# Fitting a nanobody to a strand edge and a proline-rich loop

An exposed β-strand offers backbone hydrogen bonds, but only to a partner that lines up with it. A proline-rich loop is short of hydrogen-bond donors and offers nonpolar rings to lean against. This site on a DUF427 domain-containing protein from Enterobacterales has both, so a binder must manage two kinds of chemistry at once.

The target sequence: MSDLVSASGKPVKIPGPDHPITLTRYPARVVVRAAGQTLADSRNVLILQEATYPPVFYFPREDVNRALLQKNEHVSYCPYKGDCSYFSLVLNGEQEANVAWSYEMPYNAVVAIKDHLAFYPDKVTEIRTEA

The starting nanobody (VHH): EVQLVESGGGVVQPGGSLRLSCAASGFTSSILGDYWYRQAAGIERELIAAILADGTTRYVDSVKGRFTISRDNSENTMYLQMNSLRAEDTGLYYCARYSYVSDSGSSSRRLVTSWGQGTLVTVSS

This is the structural model for those sequences.
């Protein structure tokens, strides 16, 4: 099996038994709140389960209140998912760095999270599911 | 509200063993997973082991084969058995619980991550 590299020369890995990734549609409404505001409200959430990590809700971009979010200069790289952008929560002159992230050009194995954002549970007031 | 308390840390020689415990108390409605993290000095906290709601266990490569996570639901306690300890295993070990919590009188649930305060493991001769 040949090694894969990104256009920028970064190593690329394919999920498999040693590092599984699954994406499924979450069958309920999910709402994210912070700073007294609703940041996201969706019935089209994806749940991503990866290796040993806790599951992550990914929200379609259109279901996120992006007026409260500002993309910042922080970036990271996942060999399974691609380059990751980060967003600060900005409200009333206050901001909290890196409350959300997005893989804007996700690799094929996780292409369904394109145009989705995820939130750190510890940096928002709550993530709530409703049937 | 879930409270987690770790115990069982200590000083051990390389090649030794320790068993960490994470006792949970308080209200919990639905567990998604229980996790062990560790943090060495100057390094970000890293996830090392998971036991999911269905009992599936997962490990990062650096501990696979040496560490075993388990859960005793009757005692609301999870464990990390650590064998063949190495100097690089030194650090502060945290347990975490990822769960849904129902509010009284509501059909909705909040996603909550609960953290323990940590227990120190030192591997040195």
């Amino acid at each position: 099996m040949s090694d894969l590299v990104s256009a920028s020369g970064k190593p690329v890995k394919i999920p498999g038994p040693d590092h599984p990734i699954t994406l499924t549609r979450y069958p309920a409404r999910v709402v994210v709140r912070a700073a007294g505001q609703t940041l996201a409200d969706s019935r089209n959430v994806l749940i991503l389960q990866e290796a040993t990590y806790p599951p992550v809700f990914y929200f379609p971009r259109e279901d996120v209140n992006r007026a409260l979010l500002q993309k910042n200069e922080h970036v990271s790289y996942c060999p399974y998912k691609g380059d990751c952008s980060y967003f600060s929560l900005v409200l009333n002159g206050e901001q909290e760095a890196n409350v959300a992230w997005s893989y804007e050009m996700p690799y094929n194995a996780v292409v369904a999270i394109k145009d989705h954002l995820a939130f750190y549970p510890d940096k928002v007031t709550e993530i709530r599911t409703e049937a | 509200e879930v409270q987690l308390v770790e115990s069982g840390g200590g000083v051990v020689q390389p090649g030794g063993s320790l068993r960490l415990s994470c006792a949970a108390s308080g209200f919990t409605s639905s567990i998604l997973g229980d996790y062990w993290y560790r943090q060495a000095a100057g390094i970000e906290r890293e996830l090392i082991a998971a036991i999911l709601a269905d009992g599936t266990t997962r490990y990062v490569d650096s501990v696979k084969g040496r560490f075993t996570i388990s859960r005793d639901n009757s005692e609301n306690t999870m464990y990390l058995q650590m064998n063949s300890l190495r100097a690089e295993d030194t650090g502060l070990y945290y347990c975490a619980r990822y769960s849904y919590v129902s509010d009284s009188g509501s059909s909705s649930r909040r996603l909550v991550t609960s953290w323990g305060q940590g227990t120190l493991v030192t591997v040195s001769s």

Numbering runs sequentially along each chain, without an antibody scheme. All structures and binding effects here come from computation, and only experiments could confirm them.

At the start, the nanobody's third binding loop, CDR3, follows the strand, with Arg109 and Leu111 pairing backbone to backbone with target Thr129 and Ile127. Residues from all three binding loops and the framework meet the target loop from Ala51 to Pro55. Each round mutates the parent sequence, meaning the best design so far.

## The strand's end and the CDR2 contact

Round 1 makes Ser108Trp in CDR3, where the serine hydrogen-bonds to target Arg128 and rests against both it and Glu130. Predicted affinity falls. The variant has no reliable modelled placement, but a bulky indole is probably a poor substitute for a small hydroxyl here.

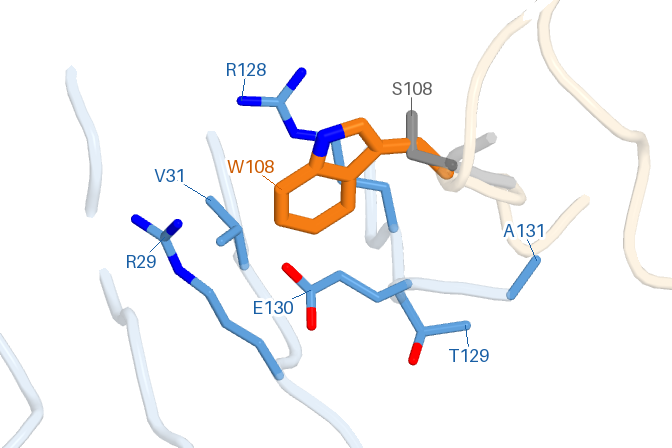
Ser108Trp, with the old side chain in gray, the new one in orange, and target residues including Arg128, Thr129 and Glu130 in blue. Dashes in these pictures mark polar contacts in a single prediction; the text goes by what most predictions agree on, which may be fewer bonds.

Round 2 tries Arg58Asp in CDR2, replacing an arginine that lies against target Ala51 and Thr52. The result is a much poorer predicted binder, with an uncertain position on the target. Aspartate both shortens the side chain and reverses its charge, and either could matter.

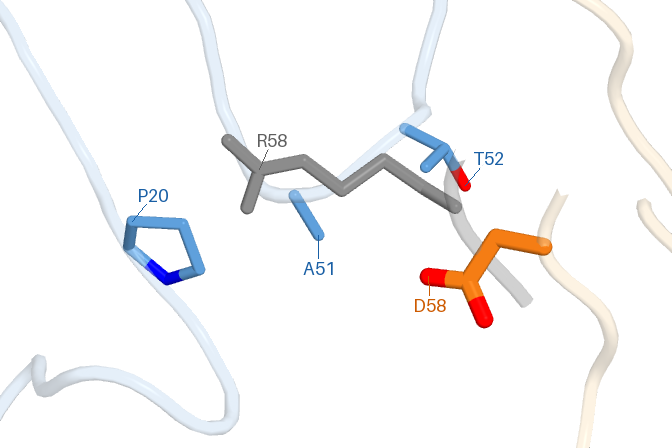
Arg58Asp beside target Pro20, Ala51 and Thr52.

## CDR1 and the proline loop

In CDR1, Tyr35 sits against target Pro54, and round 3 makes Tyr35Leu. Predicted affinity falls sharply, and the new contacts cannot be trusted. Aromatic faces pair well with proline rings, an interaction that leucine presumably cannot reproduce.

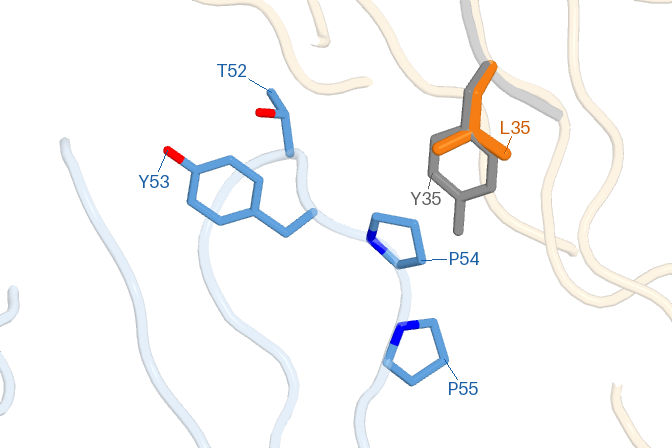
Tyr35Leu overlaid on the parent's pose, with target Thr52 to Pro55.

Round 4 tests Tyr35Val at the same Pro54 contact. This is predicted to weaken binding greatly. No dependable complex emerges, though valine may simply be too short to reach the proline.

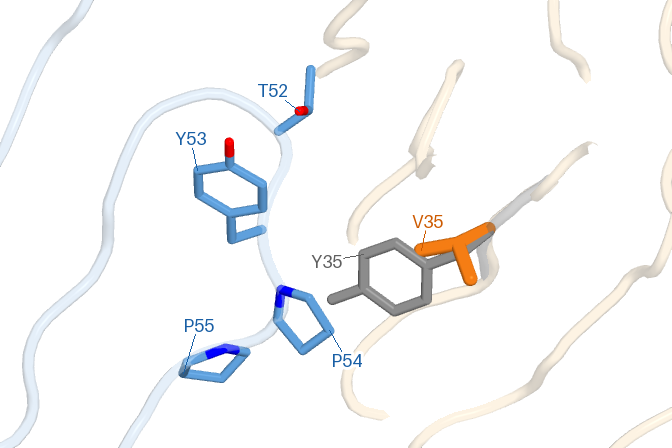
Tyr35Val overlaid on the parent's pose, with target Thr52 to Pro55.

Round 5 offers Pro54 a larger ring through Tyr35Trp. It is a poorer predicted binder, though the loss is smaller than with leucine or valine. Its placement is unresolved, but the pattern suggests that aromaticity helps and that tyrosine's size or hydroxyl also counts.

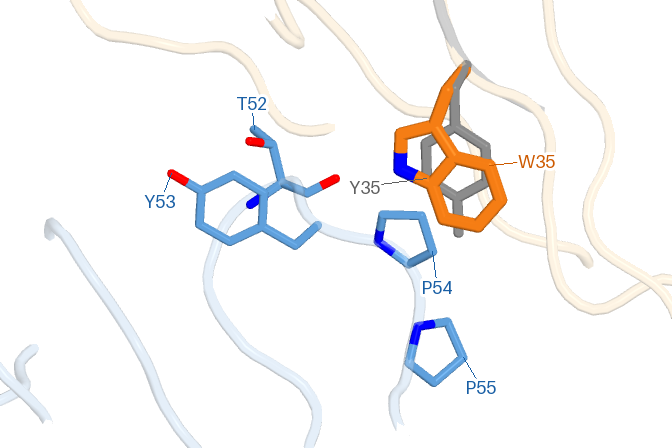
Tyr35Trp overlaid on the parent's pose, with target Thr52 to Pro55.

Round 6 makes Ser29Phe, at a CDR1 position with no consistent target contact. Predicted affinity falls steeply, leaving no convincing bound arrangement. The contacts do not explain this, although the large ring might disturb the shape of CDR1.

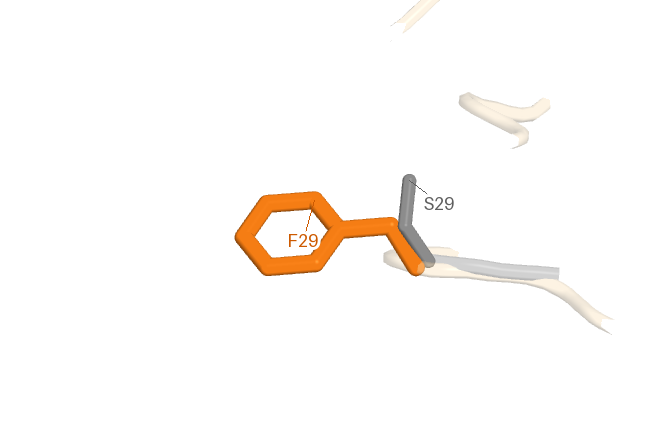
Ser29Phe overlaid on the parent's pose, with no target residue near enough to draw.

## Across the prolines and onto the strand

Tyr98 in CDR3 touches target Pro54, Pro55 and Pro121 and hydrogen-bonds to the Pro55 backbone. Round 7 removes its hydroxyl with Tyr98Phe, which is predicted to weaken binding. The new geometry is uncertain, but the hydroxyl appears useful in this parent sequence, perhaps through that bond.

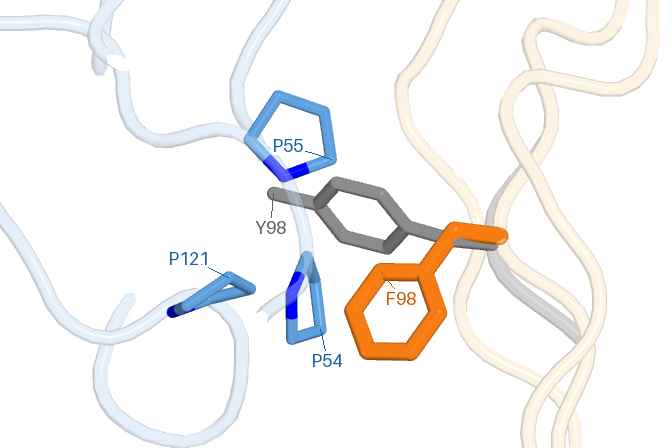
Tyr98Phe with target Pro54, Pro55 and Pro121.

Round 8 makes Asp103Asn in CDR3, where the aspartate forms a salt bridge with target Arg128. The variant is a far poorer predicted binder and cannot be placed with confidence. Asparagine has nearly the same shape, so the missing negative charge is the likely cause.

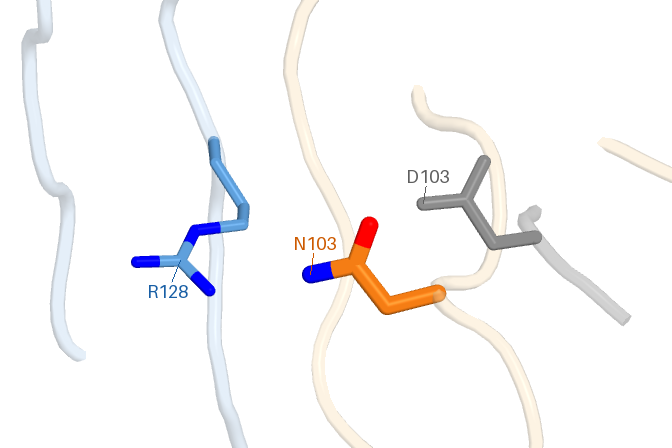
Asp103Asn with target Arg128.

Round 9 returns to the CDR1 contact with target Pro54, using Tyr35Met. Predicted affinity falls a long way, again without a trustworthy complex. A flexible nonpolar chain seems no better a stand-in for the ring than a branched one.

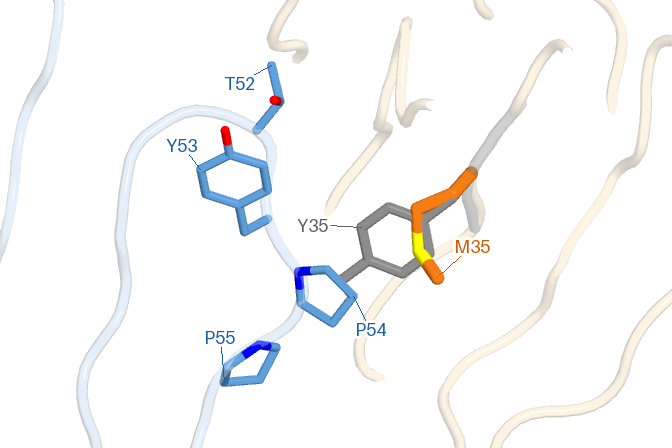
Tyr35Met overlaid on the parent's pose, with target Thr52 to Pro55.

Round 10, still working from the starting design, makes Tyr100Leu in CDR3. The tyrosine hydrogen-bonds to target Tyr26 and touches Phe57 and Thr129. Predicted affinity rises sharply, and this variant becomes the parent sequence.

Leu100 keeps only the Thr129 contact. Elsewhere, binder Arg58 gains contact with target Pro20, while Tyr98 loses its hydrogen bond to target Pro55, Ser108 its packing against target Arg128, and Leu111 its contact with target Phe57. These changes do not readily explain the gain, but a smaller residue may let the whole nanobody settle more comfortably.

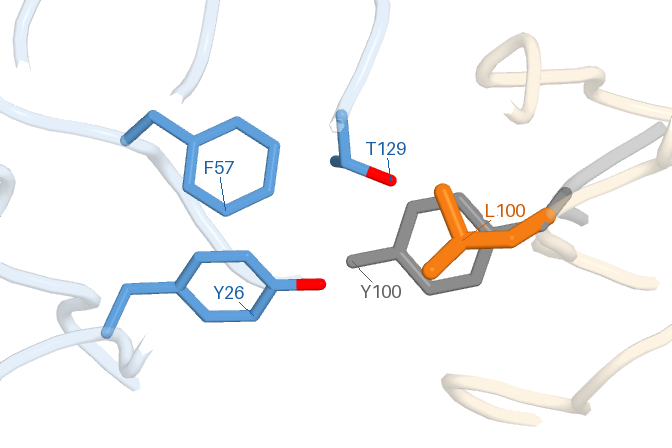
Tyr100Leu with target Tyr26, Phe57 and Thr129.

## CDR3 near the target's C-terminus

Round 11 makes Ser108Arg, replacing a serine that still hydrogen-bonds to target Arg128 and touches Glu130. The mutation is predicted to weaken binding severely, and it yields no reliable structure. Repulsion from Arg128 is possible, but the earlier tryptophan result suggests that bulk or the lost hydroxyl is a shared problem.

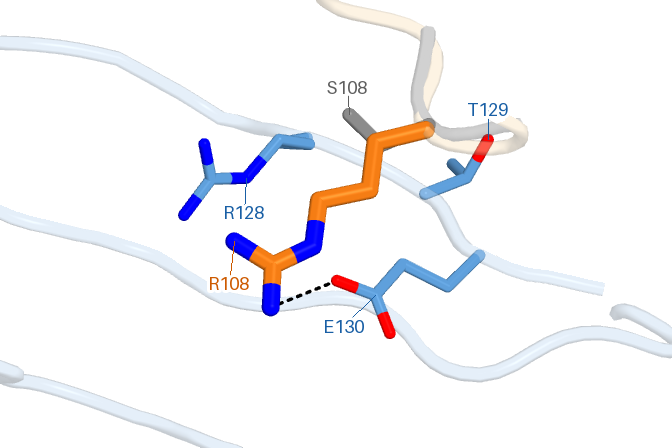
Ser108Arg with target Arg128, Thr129 and Glu130.

Next door, binder Ser107 only grazes target Thr129, and round 12 tries Ser107Ile. Predicted affinity is essentially unchanged, so the parent sequence stays. Isoleucine finds no lasting contact, which probably leaves its added nonpolar surface unused.

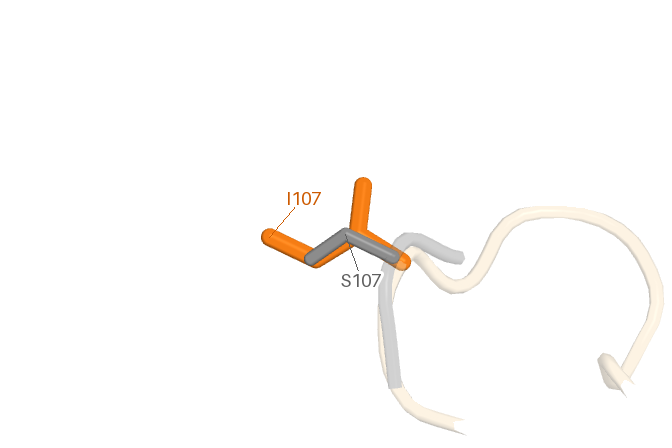
Ser107Ile, with no target residue near enough to draw.

## The loop from Ala51 to Pro55

Round 13 makes Arg58Leu in CDR2. The arginine now lies against target Pro20, Ala51 and Thr52 and hydrogen-bonds to the Ala51 backbone. Predicted affinity falls heavily, with no clear binding geometry. As neither leucine nor aspartate serves here, the position likely benefits from arginine's combination of reach and a hydrogen-bonding tip.

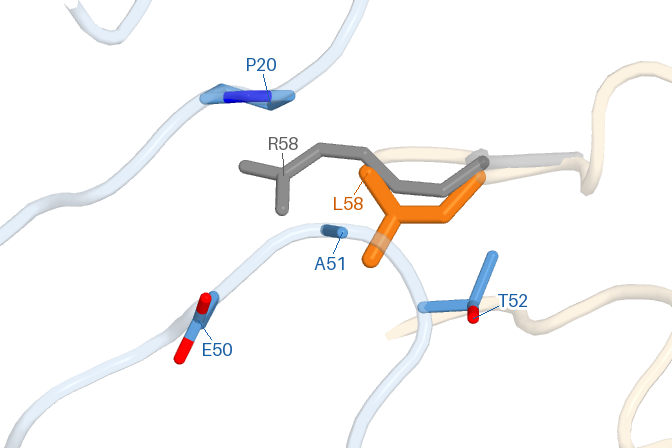
Arg58Leu overlaid on the parent's pose, with target Pro20, Glu50, Ala51 and Thr52.

Round 14 repeats Tyr35Met with Leu100 in place and the tyrosine still against target Pro54. Once more it is a much poorer predicted binder that cannot be positioned reliably. The apparent preference for a ring at this proline holds in both backgrounds.

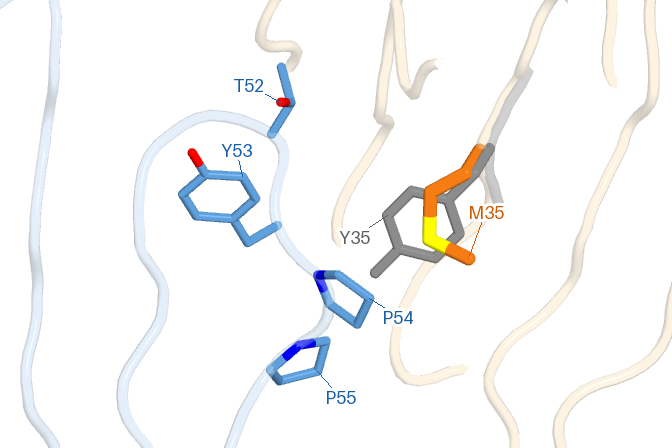
Tyr35Met with target Thr52 to Pro55.

## The returning arm of CDR3

Binder Arg110 rests against target Arg128, putting positive charges close together. Round 15 trims it with Arg110Ala, and predicted affinity falls sharply. Ala110 makes a backbone hydrogen bond with target Ile127, but the Arg128 contact is gone. Arginines can stack despite their charge, so that packing may be worth more than the repulsion costs.

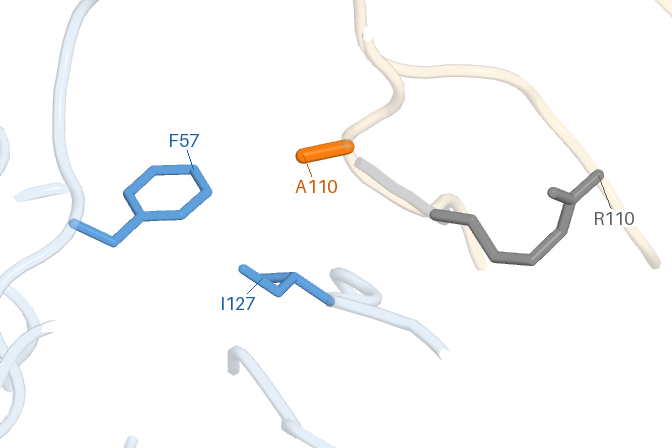
Arg110Ala, with the parent overlaid on the new pose beside target Phe57 and Ile127.

Round 16 makes Thr113Met, at a CDR3 position with no consistent target contact. The variant is a far better predicted binder and becomes the parent sequence. Met113 reaches target Pro54, which binder Tyr35 and Tyr98 also touch. Its longer nonpolar chain probably buries more of the proline ring.

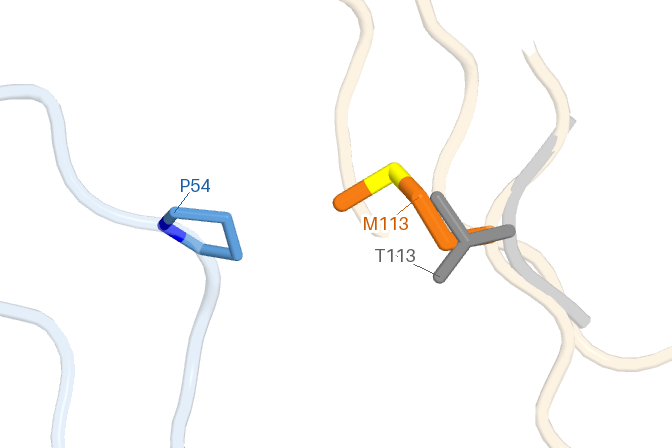
Thr113Met with target Pro54.

Round 17 tries Arg110Asp, reversing the charge of the binder residue that lies against target Arg128. This is predicted to weaken binding greatly. The complex is too uncertain to show any new salt bridge. Together with the alanine result, this suggests that arginine's length and packing matter more here than charge matching.

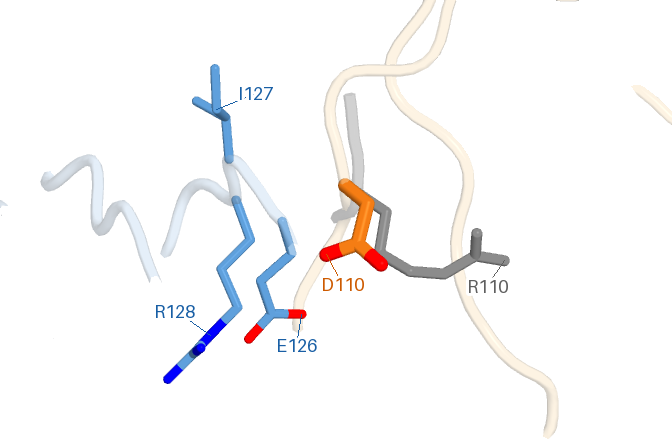
Arg110Asp with target Glu126, Ile127 and Arg128.

## CDR1 beside Pro55

Round 18 makes Leu32Met in CDR1, where the leucine now touches target Pro55. Predicted affinity holds about level, and leucine stays. Met32 touches both Pro55 and Phe57 on the target, but the cost of ordering a more flexible chain may offset the added contact.

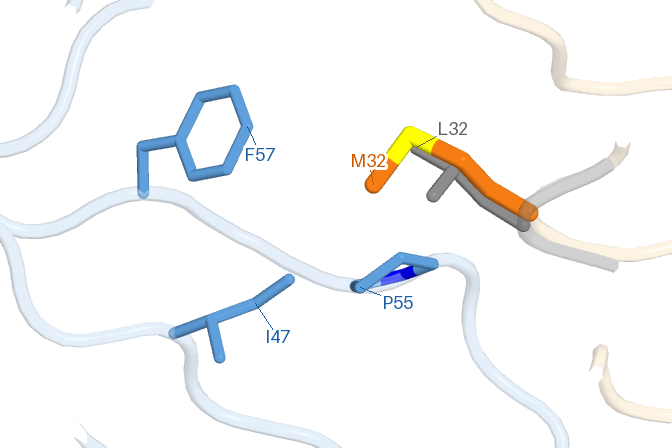
Leu32Met with target Ile47, Pro55 and Phe57.

## The whole interface

The best design carries Tyr100Leu and Thr113Met. It is a far better predicted binder than the start, and its interface is modelled with confidence.

Its sequence: EVQLVESGGGVVQPGGSLRLSCAASGFTSSILGDYWYRQAAGIERELIAAILADGTTRYVDSVKGRFTISRDNSENTMYLQMNSLRAEDTGLYYCARYSLVSDSGSSSRRLVMSWGQGTLVTVSS

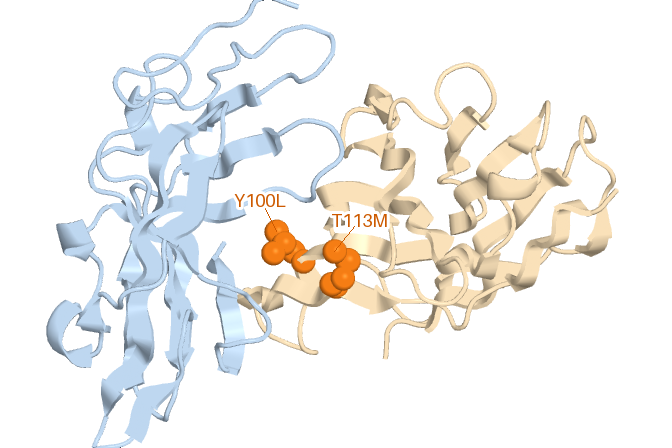
The final complex, with the target in pale blue, the binder in pale orange, and the Leu100 and Met113 side chains as orange spheres.

At the target's proline loop, the predictions favor aromatic and nonpolar cover, with binder Tyr35, Tyr98 and Met113 around Pro54, and either leucine or methionine at binder position 32 beside Pro55. They also favor the long Arg58, which reaches target Pro20, Ala51 and Thr52.

Along the strand, the favored design keeps the backbone pairing of binder Arg109 and Leu111 and has leucine rather than tyrosine at position 100. It meets target Arg128 with a negative charge from Asp103, a small hydrogen-bonding side chain in Ser108, and packing from Arg110. In the binder, the predictions argue against bulk at positions 29 and 108, replacing the tyrosines at 35 and 98, neutralizing Asp103, and shortening Arg58 or Arg110, even though the latter sits beside a like charge.